# Designing a nanobody against a Deinococcus MerR family regulator

The target was a MerR family transcriptional regulator from Deinococcus: MQATAPHAPATLSIREAAETLGVTAHTLRYYERVGLLTGVPRDASTHRQYTPRELEMLRFLLRLRATGMPIRQMSTYVDLVRAGEHTLAERQALLAAHERAVVERIAQLQGDLQAVRQKLNVYATLAAPDLAAQKG

The starting nanobody, numbered sequentially along its chain: QVQLQESGGGLVQAGGSLRLSCAASGITLSRYIAAWYRQTPGKQRERIAIILRNGLTLYVDSVKGRFTISRDDAKNTMYLQMNSLIPEDTAVYYCNLLAGYFFSNDDFWGRGTQVTVSS

All structures and binding outcomes here were computed, not measured.

## Variant 1: Ile50Trp + Tyr101Glu

Ile50Trp + Tyr101Glu came with a large predicted loss of affinity. In the starting binder, Ile50 in CDR2 rested on target Ala83, while Tyr101 in CDR3 lay against target Arg48 and Glu54 and hydrogen-bonded to the former. The variant had no reliable pose, but tryptophan may have been too bulky, or the new glutamate repelled by target Glu54.

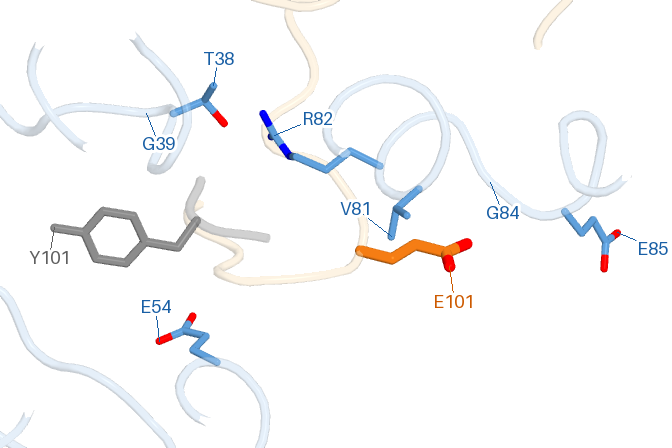
Tyr101Glu overlaid on the earlier pose near target Thr38, Gly39 and Glu54, with the old side chain gray, the new one orange and target residues blue. Dashes in these pictures mark polar contacts in a single prediction; the discussion ignores those that don't recur across predictions.

## Variant 2: Ile50Val + Phe103Trp

With Ile50Val + Phe103Trp, the model suggested, binding would be compromised. The binder's Phe103 in CDR3 had sat against target Arg53, Met57 and Val81. No dependable pose emerged, leaving it open whether the larger ring fitted poorly or valine offered target Ala83 too little surface.

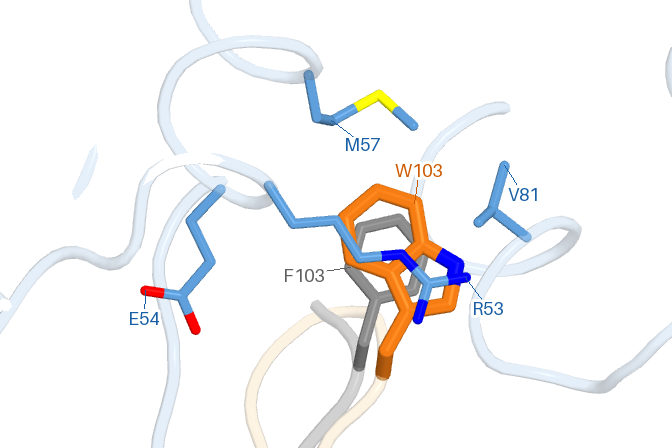
Phe103Trp with target Arg53, Glu54, Met57 and Val81.

## Variant 3: Leu52Lys + Phe102Leu

Introducing Leu52Lys + Phe102Leu gave a steep decline in predicted binding. The binder's Leu52 in CDR2 had covered target Asp79 and Leu80, and its Phe102 in CDR3 had nestled among target Leu37, Glu54, Met57, Leu61 and Val78. The new pose was uncertain, but both replacements plausibly weakened nonpolar packing, one by adding charge and the other by removing a ring.

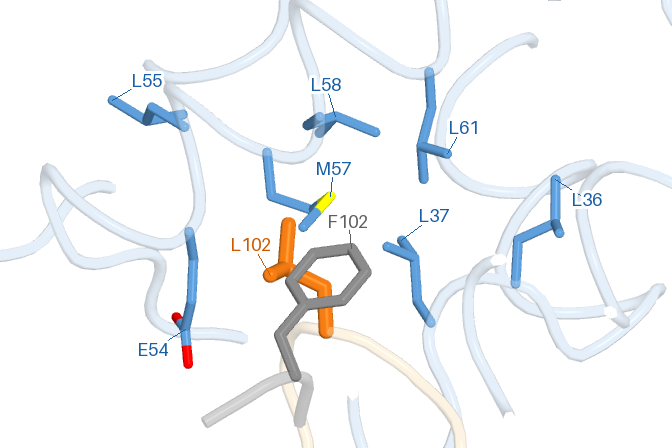
Phe102Leu overlaid on the earlier pose near target Leu37, Met57 and Leu61.

## Variant 4: Leu56Met + Asn105Lys

For Leu56Met + Asn105Lys, the predicted outcome was a gain of affinity. Neither original residue had touched the target steadily. The longer, flexible Met56 in CDR2 just grazed target Leu80, while Lys105 in CDR3 found no lasting partner. So light a contact hardly explained the gain, but both replacements were carried into the current lead.

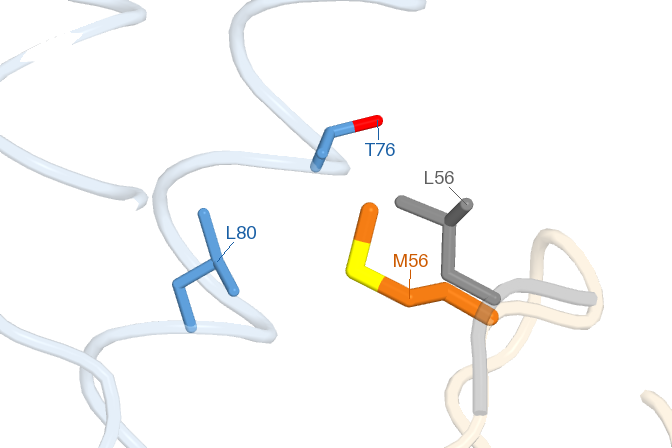
Leu56Met with target Thr76 and Leu80.

## Variant 5: Ile27Val + Ile33Lys + Phe102Pro

If Ile27Val + Ile33Lys + Phe102Pro were made, binding was expected to suffer badly. In the binder's CDR1, Ile27 had no stable contact, while Ile33 leaned on target Asp79 and Arg82. No trustworthy pose was found. Lysine could have been repelled by that arginine, and proline probably could not fill the space Phe102 had occupied beside target Met57, Leu61 and Val78.

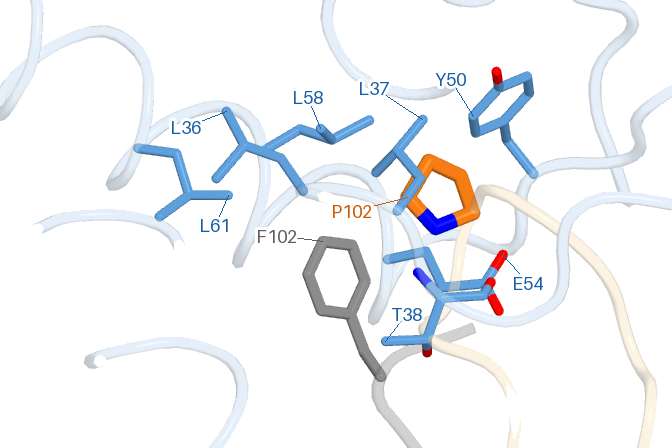
Phe102Pro overlaid on the earlier pose near target Leu37, Leu58 and Leu61.

## Variant 6: Ile27Thr + Leu98Arg + Ser104Asn

Introducing Ile27Thr + Leu98Arg + Ser104Asn brought a decline in predicted binding. The binder's Ile27 had lacked a steady partner, but in CDR3 Leu98 had pressed on target Arg82 and Ser104 had brushed it. Placing a second arginine there suggested charge repulsion, though the variant gave no firm pose in which to check.

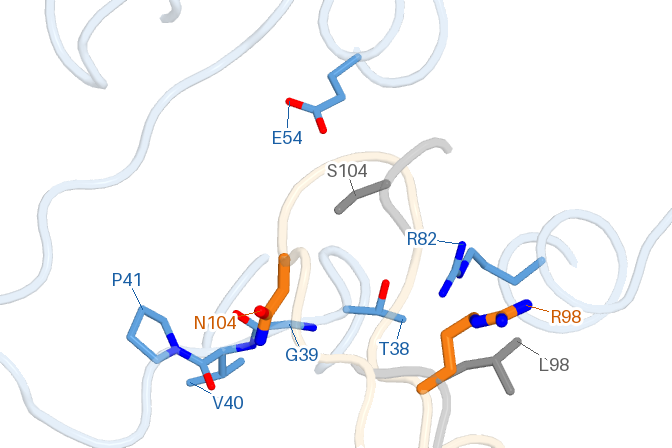
Ser104Asn and Leu98Arg overlaid on the earlier pose near target Thr38, Glu54 and Arg82.

## Variant 7: Ile33Ser + Asp107Asn

For Ile33Ser + Asp107Asn, the prediction was essentially no change in affinity. The binder's small Ser33 only skimmed target Asp79 and no longer reached Arg82, and Asn107 in CDR3 lost the aspartate's salt bridge to that arginine. New contacts may have compensated: binder Ile27 met target Pro41, and binder Tyr32 settled on target Thr38 and hydrogen-bonded to the Gly39 backbone. The current lead stayed.

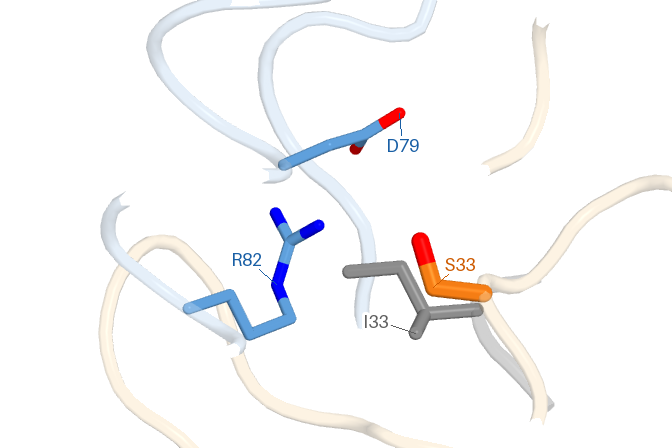
Ile33Ser with target Asp79 and Arg82.

## Variant 8: Ile50Ser + Tyr101Pro

Were Ile50Ser + Tyr101Pro made, modelled binding would be impaired. The binder's Ser50 left target Ala83 and only brushed His86. In the current lead, Tyr101 spread over target Leu37, Thr38, Gly39 and Glu54, with a backbone hydrogen bond to Thr38. Proline, which has no aromatic ring or backbone NH, exchanged all this for contact with target Arg82, probably a poor trade.

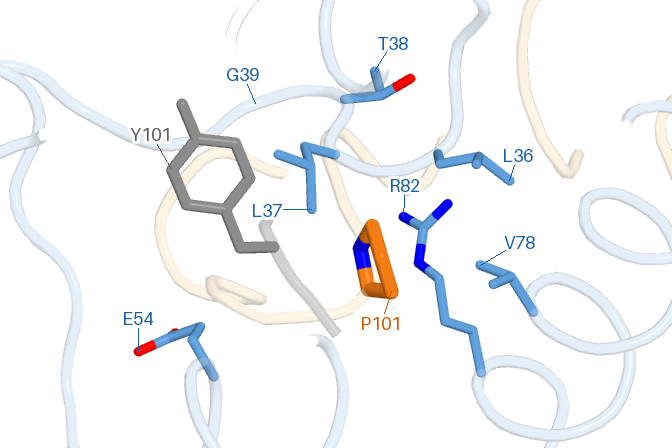
Tyr101Pro with target Leu37, Thr38, Gly39, Glu54 and Arg82.

## Variant 9: Leu52Val + Gly100Asp

Introducing Leu52Val + Gly100Asp produced a sharp decline in predicted binding. The binder's Gly100 in CDR3 had hydrogen-bonded through its backbone to target Thr38, a close approach that might leave no room for a side chain. Valine may also have fallen short of target Asp79 and Leu80. Without a credible pose, both explanations remained tentative.

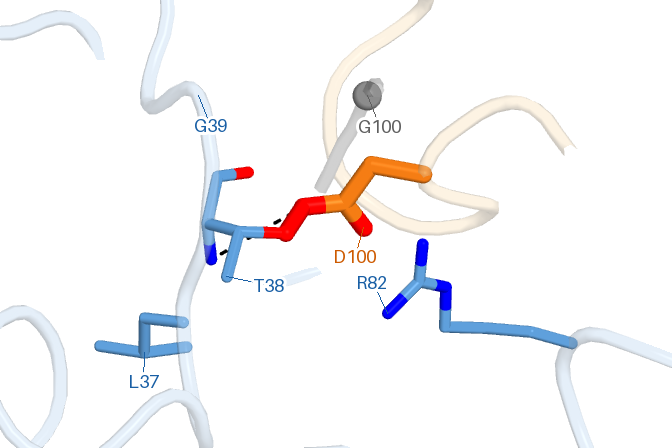
Gly100Asp with target Leu37, Thr38, Gly39 and Arg82.

## Variant 10: Leu98Asp + Tyr101Phe

The predicted outcome of Leu98Asp + Tyr101Phe was a gain of affinity. The binder's Asp98 formed a salt bridge with target Arg82, where leucine had only packed. Phe101 lacked the backbone bond to target Thr38 but kept the tyrosine's packing and extended it to target Val40, Pro41 and Tyr50, a surface likely to suit a ring without a hydroxyl.

Together these apparently outweighed the lost packing of framework Arg47 on target Ala83, and both replacements joined the current lead.

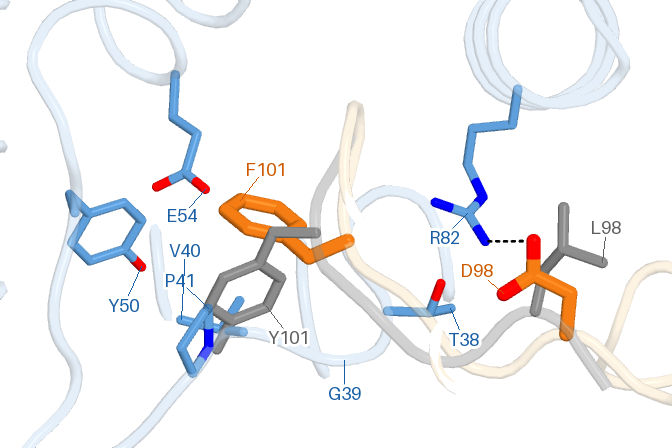
Tyr101Phe and Leu98Asp with target Val40, Pro41, Tyr50, Glu54 and Arg82.

## Variant 11: Tyr32Gly + Ile33Pro + Asn54Ala

With Tyr32Gly + Ile33Pro + Asn54Ala, binding was expected to improve. Binder position 32 had no steady contact before or after, and Pro33 rested on target Asp79 as isoleucine had. In CDR2, Ala54 swapped the asparagine's hydrogen bond to target Thr76 for a backbone bond to target Arg72.

Elsewhere in the binder, Arg31 gained a backbone bond to target Thr38, Arg53 bonded to the target Leu36 backbone, and Arg47 regained its packing on target Ala83 as Ile50 lost it. Glycine and proline may have reshaped CDR1, though no single replacement could be credited. All three entered the current lead.

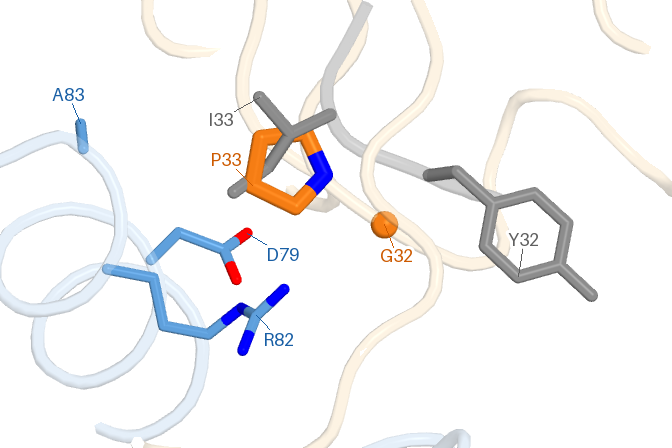
Ile33Pro and Tyr32Gly with target Asp79, Arg82 and Ala83.

## Variant 12: Pro33Ser + Leu58Asn

Introducing Pro33Ser + Leu58Asn led to a large decline in predicted binding. The binder's Ser33 lost hold of target Asp79, and Asn58 in CDR2 touched target His86 where leucine had lain on Glu90. The contacts just gained by binder Arg31, Arg47 and Arg53 also vanished. Serine had been tolerated in variant 7, so the cause may have been the asparagine or a reshaped CDR1 that now relied on proline.

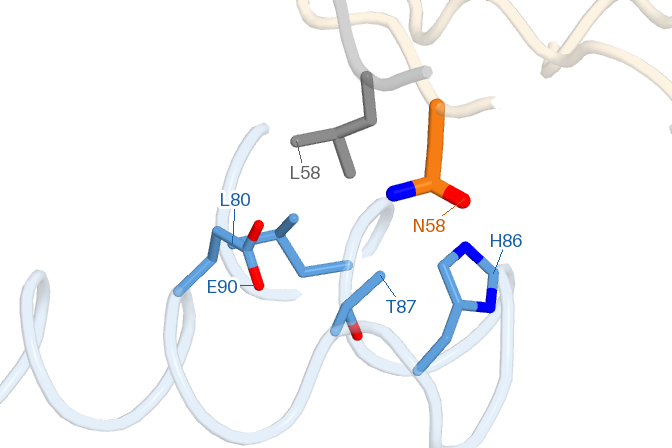
Leu58Asn with target Leu80, His86, Thr87 and Glu90.

## Variant 13: Pro33Arg + Leu58Asn

For Pro33Arg + Leu58Asn, the prediction was a large loss of affinity. The binder's Arg33 made a salt bridge with target Asp79 but sat near the like charge of target Arg82, while Asn58 hydrogen-bonded to target Glu90. Binder Gly100 lost its backbone bond, by now to target Arg82, and Arg47 lost its packing on target Ala83. Like variant 12, this one removed both Pro33 and Leu58, so their roles could not be separated.

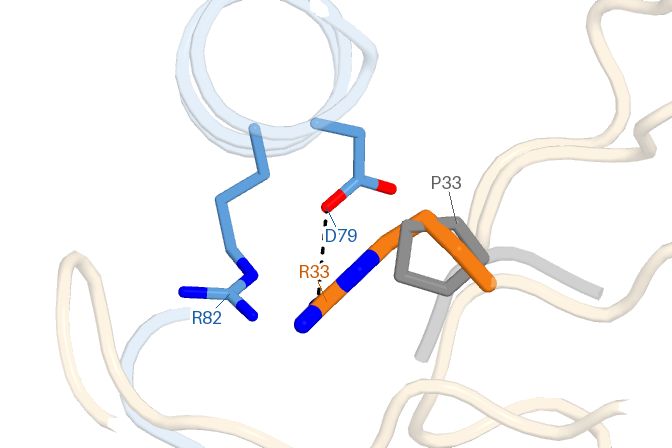
Pro33Arg with target Asp79 and Arg82.

## Variant 14: Leu52Phe + Phe101Tyr + Phe102Met

If Leu52Phe + Phe101Tyr + Phe102Met were made, predicted binding would be severely compromised. The binder's Phe52 added contact with target Ala83, and Tyr101 hydrogen-bonded to target Glu54 and touched Thr38 but left Leu37 and Tyr50. Met102 kept a backbone bond to target Arg82 and packing on Leu37 and Met57, yet lost target Glu54, Leu58, Leu61 and Val78.

That underfilled hydrophobic patch was a likely cause, although binder Arg31 and Arg53 also lost their bonds to target Thr38 and Leu36, respectively.

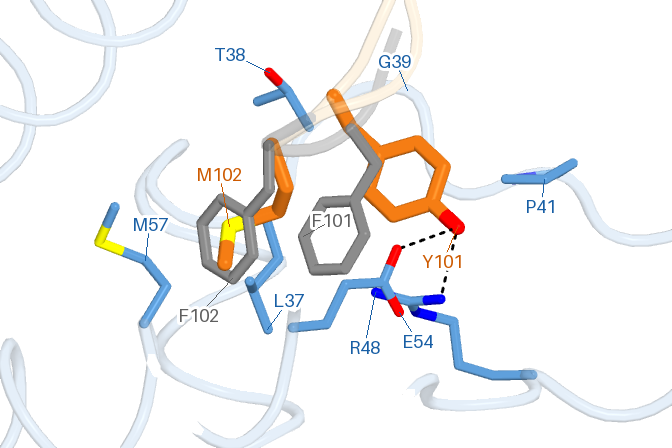
Phe101Tyr and Phe102Met with target Leu37, Pro41, Glu54 and Met57.

## Variant 15: Ala54Glu + Gly100Trp + Phe102Tyr

Introducing Ala54Glu + Gly100Trp + Phe102Tyr gave a steep drop in computed binding. The binder's Ala54 and Gly100 had bonded through their backbones to target Arg72 and Arg82, respectively. No reliable pose resulted, but larger side chains could have crowded those approaches, and Tyr102 may have pushed a hydroxyl into nonpolar surroundings.

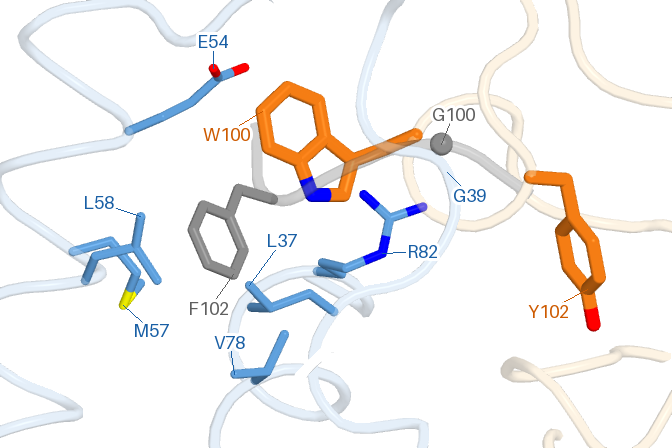
Phe102Tyr and Gly100Trp overlaid on the earlier pose near target Leu37, Met57, Val78 and Arg82.

## Variant 16: Arg31His + Arg53Tyr

The predicted outcome of Arg31His + Arg53Tyr was a large loss of affinity. The binder's Arg31 in CDR1 had held target Thr38. Its Arg53 in CDR2 had formed a salt bridge with target Asp79 and hydrogen-bonded to target Thr38 and the backbones of Gly35 and Leu36. The pose was unresolved, but a neutral tyrosine seemed unlikely to sustain that network.

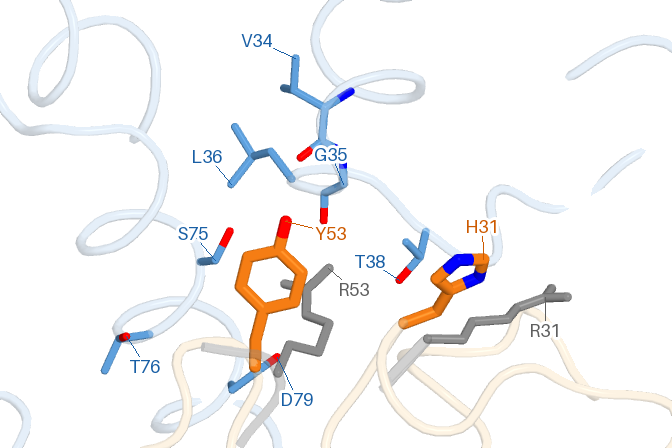
Arg53Tyr and Arg31His overlaid on the earlier pose near target Gly35, Leu36, Thr38 and Asp79.

## Variant 17: Pro33Met + Arg53Asn + Ser104Pro

With Pro33Met + Arg53Asn + Ser104Pro, binding was expected to be badly compromised. Asparagine lacked the reach and charge of the binder's Arg53, and methionine displaced Pro33 from beside target Asp79. Proline might also have disturbed the backbone bond from binder Ser104 to target Arg82. With no convincing pose, any of these could have contributed.

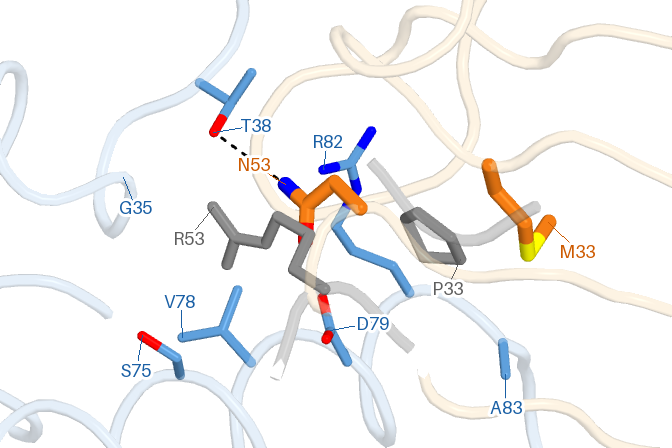
Arg53Asn and Pro33Met with target Gly35, Thr38, Asp79 and Arg82.

## What this target wants from a binder

The best design was variant 11, carrying Tyr32Gly + Ile33Pro + Asn54Ala + Leu56Met + Leu98Asp + Tyr101Phe + Asn105Lys. It had a confidently modelled interface and far better predicted binding than the start.

Its sequence: QVQLQESGGGLVQAGGSLRLSCAASGITLSRGPAAWYRQTPGKQRERIAIILRAGMTLYVDSVKGRFTISRDDAKNTMYLQMNSLIPEDTAVYYCNLDAGFFFSKDDFWGRGTQVTVSS

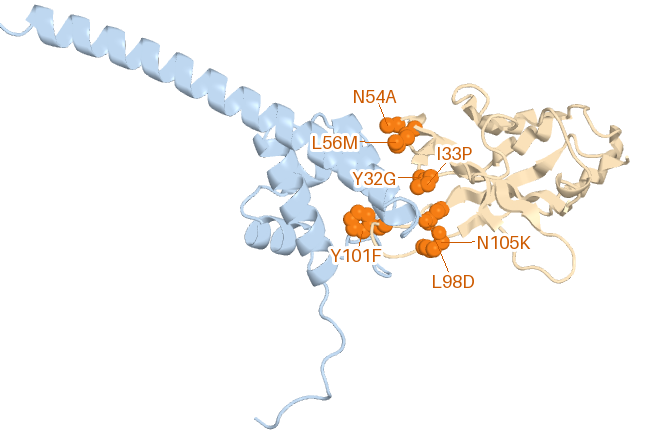
The final complex, with the target pale blue, the binder pale orange and side chains that differ from the start as orange spheres.

The predictions favored three phenylalanines in CDR3: Phe101 on the target loop from Leu37 to Pro41, Phe102 among target Leu37, Met57, Leu58, Leu61 and Val78, and Phe103 against target Arg53, Glu54 and Met57. They also favored matched charges, with binder Arg53 facing target Asp79 and binder Asp98 facing target Arg82, which the binder's Gly100, Phe102 and Ser104 also held through their backbones.

Around this core, the preferred binder had compact Pro33 on target Asp79, Leu52 and Met56 over target Leu80, and Leu58 against target Glu90. Because replacements always came in groups, these preferences remained inferences. The predictions argued against replacing the binder's Phe102, Arg53 or Leu52, adding a side chain at Gly100, putting proline in CDR3, or bringing positive charge close to target Arg82.